# Recognition of a CdiI immunity protein by a helical minibinder

The surface that the binder covers is largely helical, mixing leucine, isoleucine, tyrosine and histidine side chains with asparagines and several acidic groups. It belongs to the target, a CdiI immunity protein domain-containing protein from Burkholderiales.

Target sequence: MAHNNYLSGEMMYEYVSHVLANYFSINSELSEEEAIADLRKHFFVNAILKKEIYSDLRQALNDDSFSWKDALQRYDVFHFENENEARSYVVKTIWEPLFGE

Starting binder, 67 residues: MNLTDEEIEALLEELYREFEEAVERRDNSSDGEEAAYYRQLALQALKAIDELYAEKRRQKKEAARRQ

Predicted complex (target, then binder):
């Protein structure tokens, strides 16, 4: 199902928001390794959740209008000065460990 | 409120089931309004799951303080 790609900065990719807010935010009190381990456990129990997160994350990573810098800052994950650094962090820290080859 | 580990796991299992059903109904919906309704139900179940994991983390932190 396609997501609405325009937004006021809040709700464009709801499963991306879920992952950032509950696993990678400083407020989760999880390390990055613990966050990945918890998500893999949930994916094992719930294949549909895995598919929904995969779809949103893949679309957001390919959406030139989506700001990873803003999303990571909004959910208190990390502050980056530029979009390339922010997106690269997500690819290396979230995408590759969960879905990469 | 202090839920036991068993109570939290039972609630999570139920909420994951509700999430899966909502996603399935969304995908089987005949129009966009029906699909949007089930999409919101799936996200609501996911929010409840998030709250249970936050509760689990709070209880783990509290138990560590008592030791």
């Amino acid at each position: 199902m396609a997501h609405n790609n325009y937004l006021s900065g809040e709700m464009m990719y709801e499963y991306v928001s879920h992952v950032l807010a509950n696993y990678f935010s400083i407020n989760s009190e999880l390390s990055e390794e613990e966050a990945i381990a918890d998500l893999r456990k949930h994916f094992f129990v719930n294949a549909i959740l895995k598919k929904e997160i995969y779809s949103d994350l893949r679309q957001a990573l390919n959406d030139d209008s989506f700001s990873w810098k803003d999303a990571l800052q909004r959910y208190d994950v990390f502050h980056f000065e530029n979009e390339n650094e922010a997106r690269s962090y997500v690819v290396k820290t979230i995408w590759e460990p969960l879905f990469g080859e | 409120m202090n839920l036991t580990d068993e109570e939290i796991e039972a609630l999570l299992e139920e909420l994951y089931r509700e999430f899966e059903e909502a996603v399935e109904r969304r995908d089987n919906s005949s129009d966009g309004e029906e699909a949007a309704y089930y999409r919101q139900l799936a996200l609501q179940a996911l929010k409840a799951i998030d709250e249970l994991y936050a509760e689990k983390r709070r209880q783990k932190k509290e138990a560590a303080r008592r030791q």

All structures and effects described here are predictions from a structural model, plausible but untested by experiment. Each variant carries mutations in the binder and is compared with the reference, the best design up to that point.

## R39→H

Binder R39, on helix 2, forms a salt bridge with target E14 and a hydrogen bond to target H3. Carrying R39→H, the binder probably binds about as well as the reference. Histidine hydrogen-bonds to E14 and lies against target Y6 and L7, which may offset the lost bridge.

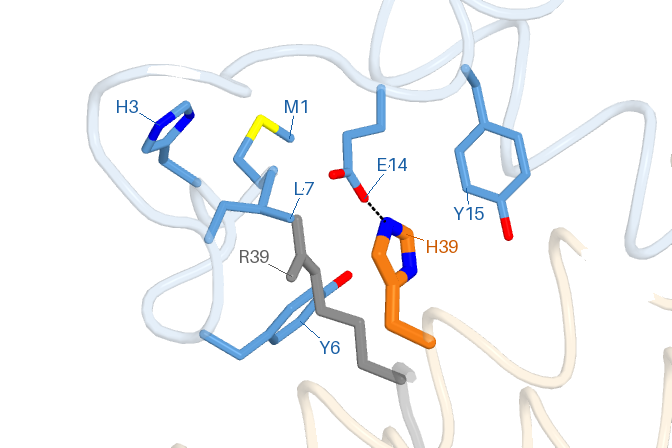
R39→H, with the old side chain in gray, the new in orange, and target residues including H3, Y6, L7 and E14 in blue. Only one of the repeated predictions is pictured each time, with dashes for its possible hydrogen bonds; a bond that most other predictions lack is treated as absent in the text.

## R57→E

Binder R57, further along helix 2, touches target S28 and L30 and hydrogen-bonds to the S28 backbone. Owing to R57→E, the complex is predicted to weaken. No reliable placement emerges for this binder, but repulsion from target E29 and D38 is a plausible cause.

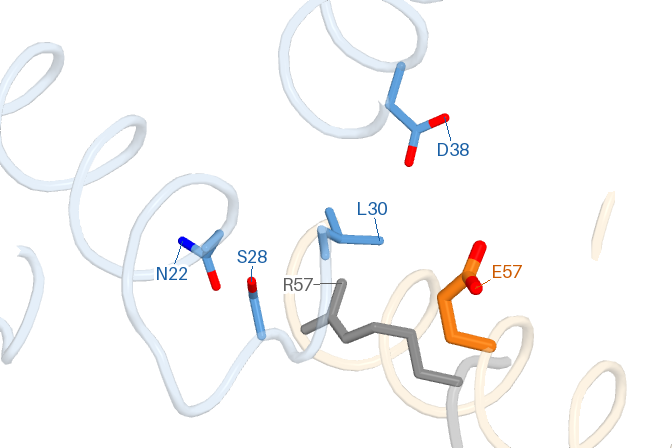
R57→E with target N22, S28, L30 and D38.

## R57→M

The same arginine, beside target S28 and L30, becomes methionine. For the R57→M variant, the interface is expected to bind worse. Its docking is again uncertain. A long neutral chain apparently cannot replace arginine's charged, hydrogen-bonding tip.

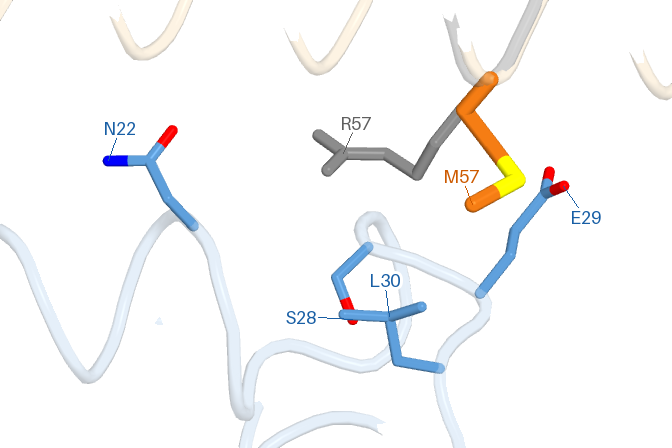
R57→M, overlaid on the earlier design's pose, with target N22, S28, E29 and L30.

## K56→Q

Binder K56, on helix 2, has no lasting contact with the target. If K56→Q is made, the binder is predicted to bind far better, and this variant becomes the reference.

Glutamine finds no partner either, but other contacts shift. Binder R57 gains a salt bridge with target D38, binder Y16 meets target V45, and binder R39 settles against target E14. Binder E20 leaves target N46, and binder D50 loses its hydrogen bond to target N22. The benefit seems indirect, perhaps through a change in how the binder sits.

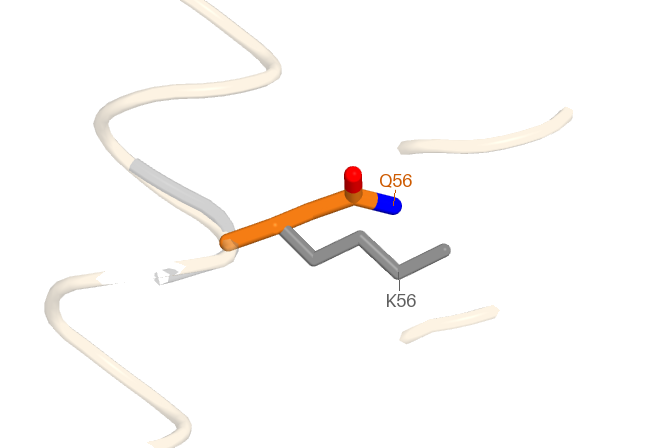
K56→Q, with the old binder overlaid on the new pose.

## R17→P

Binder R17, on helix 1, also lacks a consistent target partner. Carrying R17→P, the binder is probably stronger than the reference, and the mutation is kept. Proline stays out of the interface, while binder D50 gains packing against target N22. Since proline usually disturbs helices, the gain has no clear explanation.

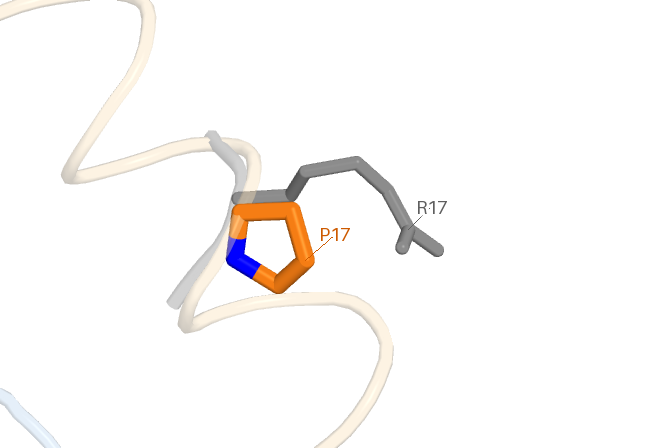
R17→P, with no target residue near enough to show.

## R39→H + K61→R

Binder R39 and K61 form salt bridges with target E14 and E29, respectively. With R39→H + K61→R, the modelled complex stays about as strong as before. Histidine hydrogen-bonds to E14 and arginine keeps the bridge to E29, so both acids seem adequately served.

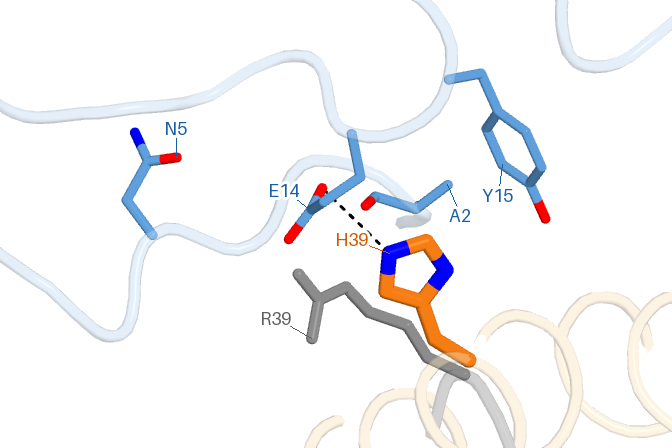
R39→H with target A2, N5, E14 and Y15.

## Y16→W

Binder Y16, on helix 1, rests against target V45 and N46. For the Y16→W variant, predicted binding is far worse. Tryptophan keeps both contacts and adds target H42 and L49, while binder E20 regains N46. These additions do not explain the loss, though the larger ring may be hard to accommodate.

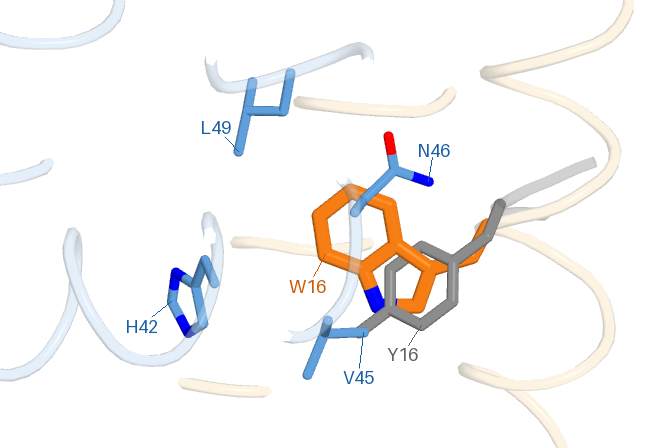
Y16→W with target H42, V45, N46 and L49.

## D31→E

Binder D31 lies in the loop between the helices, without steady target contact. If D31→E is made, the binder is expected to bind about equally well. Glutamate keeps the charge and is similarly unengaged.

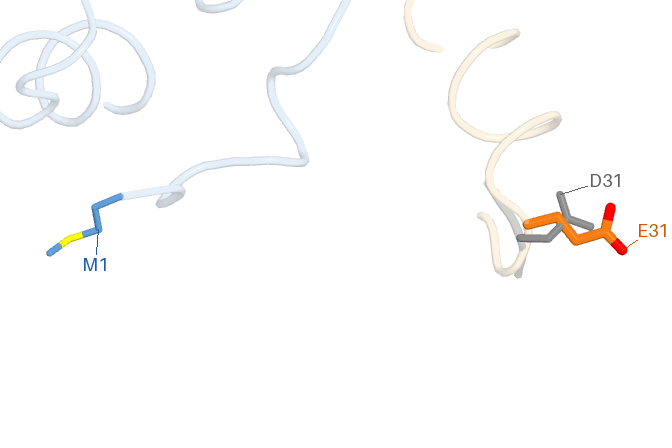
D31→E with target M1.

## L43→I + R57→Y

On helix 2, binder L43 covers target E14 and Y15, while binder R57 touches target L30 and pairs with target D38. Carrying L43→I + R57→Y, the binder is probably far weaker than the reference. Isoleucine retains only E14, and tyrosine only L30. Losing either the Y15 packing or the salt bridge could be responsible.

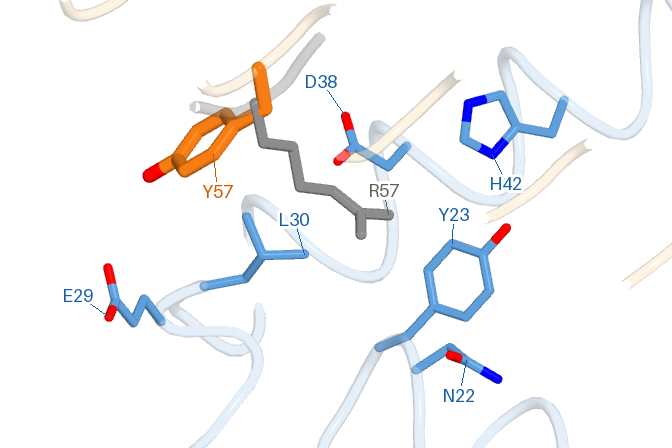
R57→Y with target residues including N22, L30 and D38.

## L46→Y

Binder L46, midway along helix 2, nestles among target Y15, H18 and L49. Owing to L46→Y, the modelled complex weakens. Tyrosine meets the same residues, but binder D50 switches its hydrogen bond from target H18 to N22, and binder Y16 leaves target N46. The bulkier side chain may force its surroundings to adjust.

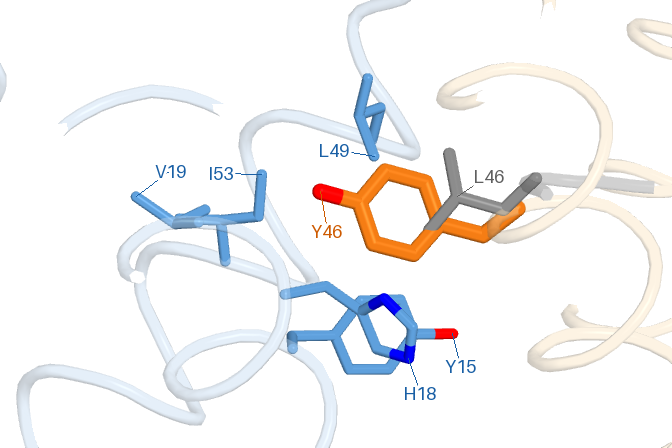
L46→Y with target Y15, H18, V19, L49 and I53.

## L11→K

Binder L11, on helix 1, has no regular target contact. For the L11→K variant, the interface is predicted to bind much as before. Lysine also stays clear of the target, which probably explains the tolerance.

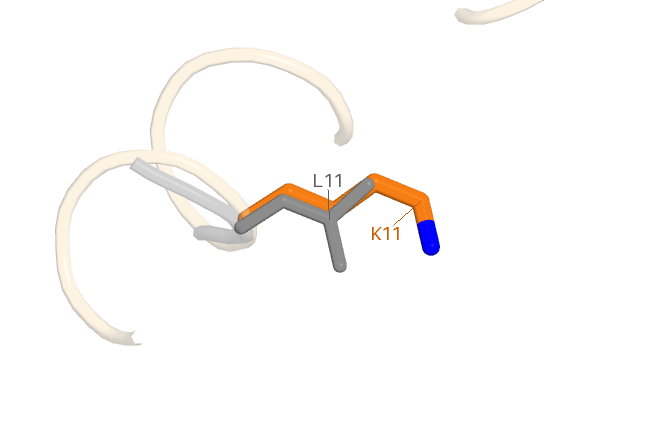
L11→K, with no target residue near enough to show.

## R26→K + R39→H

Binder R26, on helix 1, forms a salt bridge with target E52, as binder R39 does with target E14. If R26→K + R39→H is made, the binder is expected to bind about equally well. Lysine preserves the E52 bridge and histidine hydrogen-bonds to E14, suggesting that neither site strictly requires arginine.

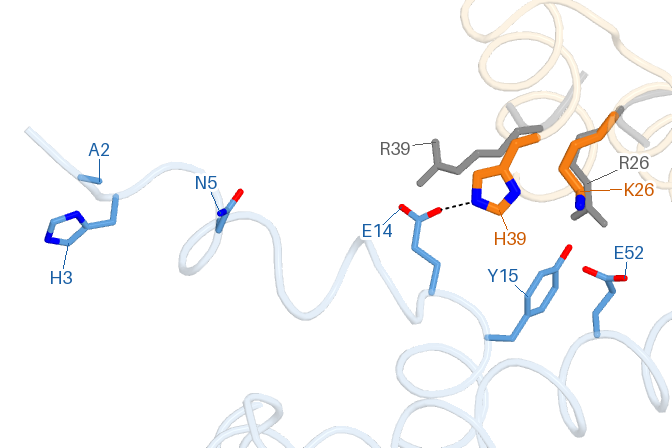
R26→K + R39→H with target residues including E14, Y15 and E52.

## F19→N + L46→P

Binder F19, on helix 1, lies against target Y15, N46, I48 and L49, and binder L46 against target Y15, H18 and L49. Carrying F19→N + L46→P, the binder is probably far weaker than the reference. The model cannot place it with confidence. Asparagine gives up hydrophobic surface and proline may distort helix 2, but their effects cannot be separated.

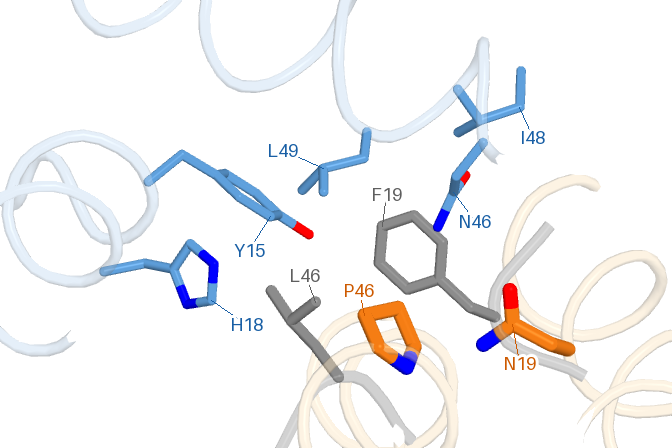
F19→N + L46→P, overlaid on the earlier design's pose, with target Y15, H18, N46, I48 and L49.

## Y16→N + L43→F

Binder Y16 touches target V45 and N46, and binder L43 touches target E14 and Y15. Owing to Y16→N + L43→F, the complex is predicted to weaken. Asparagine exchanges packing for a hydrogen bond to N46, while phenylalanine keeps leucine's partners. Lost nonpolar contact at the first site or added bulk at the second may be the cause.

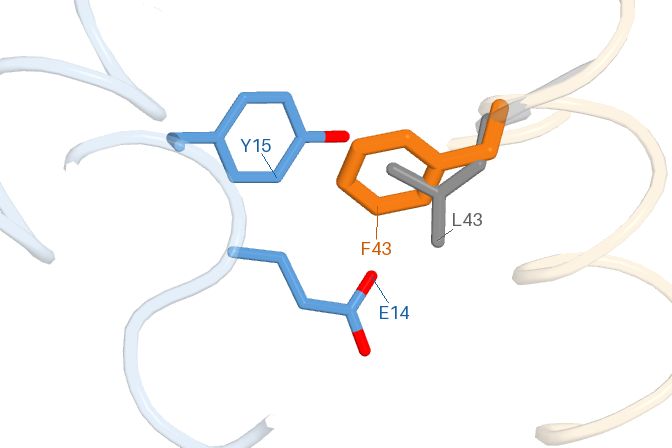
L43→F with target E14 and Y15.

## I49→F

Binder I49, on helix 2, only grazes target N46. For the I49→F variant, computed binding is far worse. Phenylalanine likewise just brushes N46, and the bridge between binder K61 and target E29 disappears. Local contacts explain little, although the ring might disturb packing between the binder's helices.

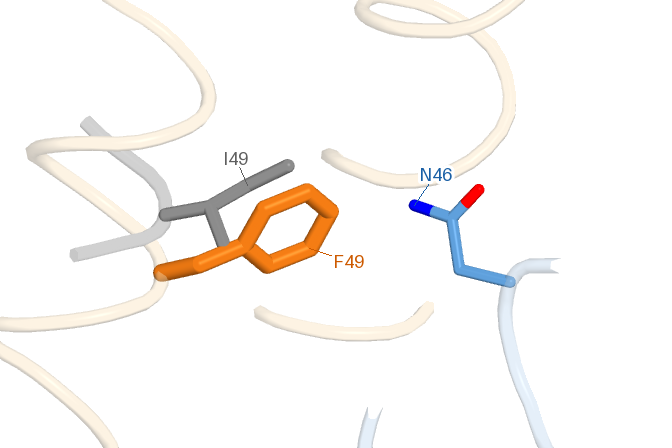
I49→F with target N46.

## D31→I

Binder D31, the loop residue without a steady partner, becomes hydrophobic. If D31→I is made, the binder is predicted to bind about equally well. Isoleucine forms no lasting contact either, so this position seems to matter little for recognition.

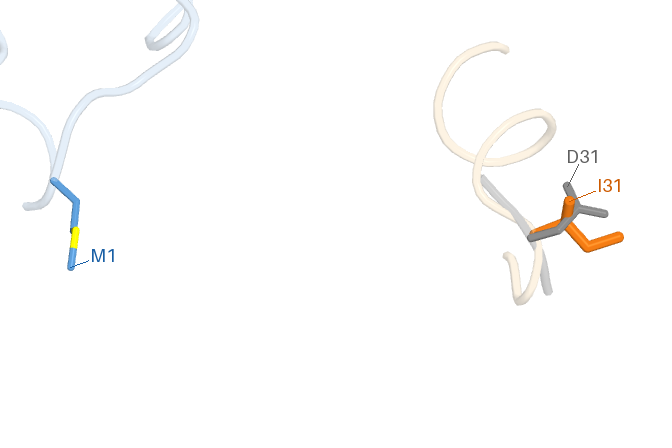
D31→I with target M1.

## S30→T + D50→V

Binder S30, in the loop, has no stable target contact. Binder D50, on helix 2, lies against target H18 and N22 and hydrogen-bonds to H18. Carrying S30→T + D50→V, the binder is probably weaker than the reference. Threonine remains unengaged, and valine keeps the packing without the hydrogen bond. A branched nonpolar group may suit this polar patch poorly, though neither mutation is tested alone.

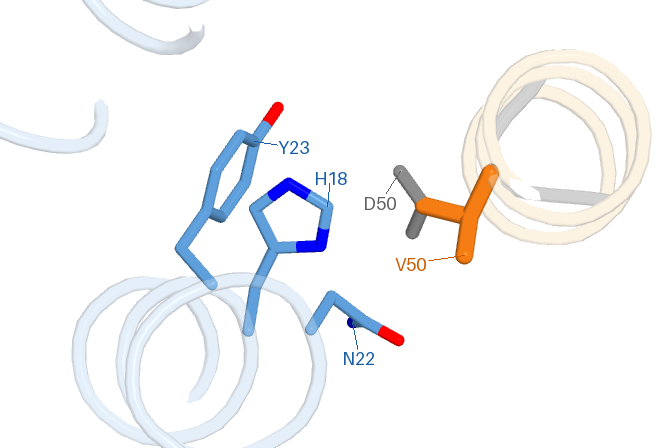
D50→V with target H18, N22 and Y23.

## Y16→L + D50→G

Binder Y16 meets target V45 and N46, while binder D50 meets target H18 and N22. Owing to Y16→L + D50→G, the modelled complex strengthens, and both mutations enter the reference.

Leucine retains N46, glycine scarcely reaches H18 and N22, and binder R57 gains a hydrogen bond to the target N22 backbone. The hydrogen bond to H18 thus appears dispensable. Smaller side chains may let the helices seat more comfortably, but the credit belongs to the pair.

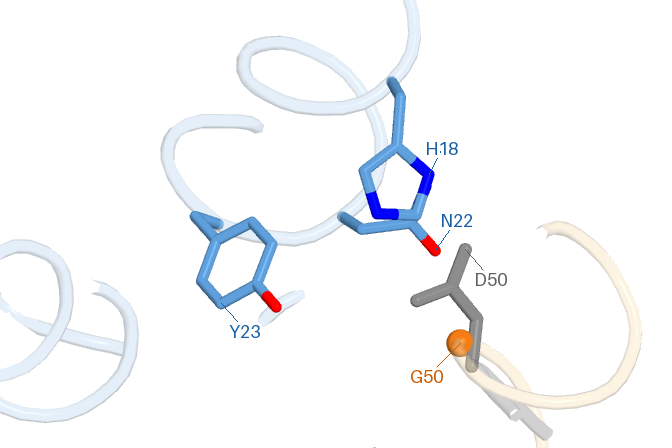
D50→G with target H18, N22 and Y23.

## Y53→H

Binder Y53, on helix 2, leans on target H42. For the Y53→H variant, the interface is expected to bind about the same, and the reference keeps tyrosine. Histidine maintains the contact, suggesting that a smaller ring suffices.

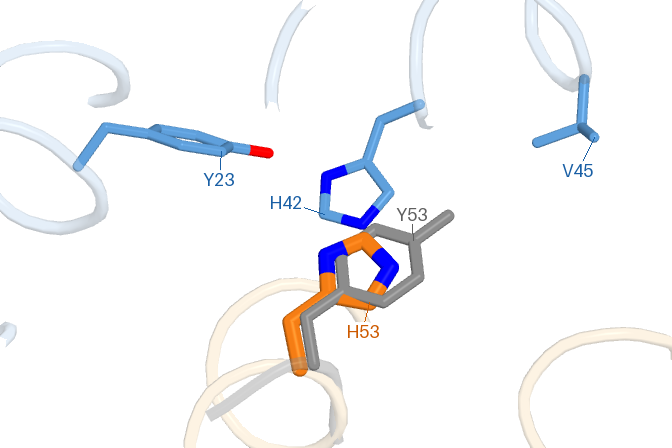
Y53→H with target Y23, H42 and V45.

## K56→Q + R17→P + Y16→L + D50→G

The best design overall carries these four mutations and is predicted, with a confidently modelled interface, to bind far better than the starting binder.

Final sequence: MNLTDEEIEALLEELLPEFEEAVERRDNSSDGEEAAYYRQLALQALKAIGELYAEQRRQKKEAARRQ

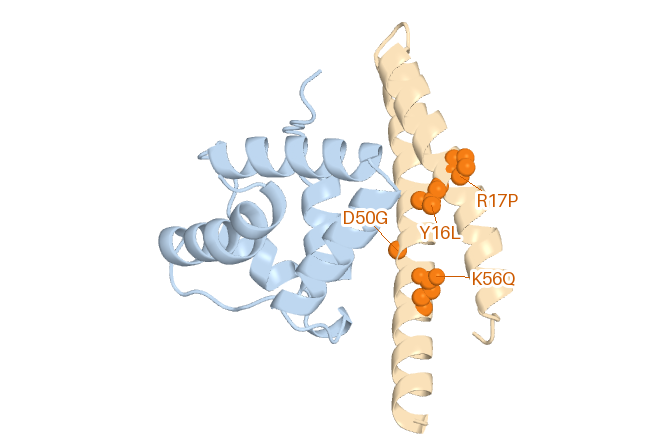
The final complex, with the target in pale blue, the binder in pale orange, and side chains that differ from the start as orange spheres.

## What this target wants from a binder

The predictions favor a hydrophobic center, with binder F19, V23, L43 and L46 together covering target Y15, H18, I48 and L49, and a ring at binder position 53 against target H42. Around it, they favor basic partners for the target's acids: binder R26 for E52, R39 for E14, R57 for D38 and K61 near E29. Lysine serves at 26, histidine at 39 and arginine at 61, whereas every variant lacking R57 fares worse.

They also favor leucine at binder position 16 together with glycine at 50, plus Q56 and P17, which seem to act indirectly. They disfavor larger aromatic rings at binder positions 16, 46 and 49, and the joint loss of the hydrophobic side chains at 19 and 46.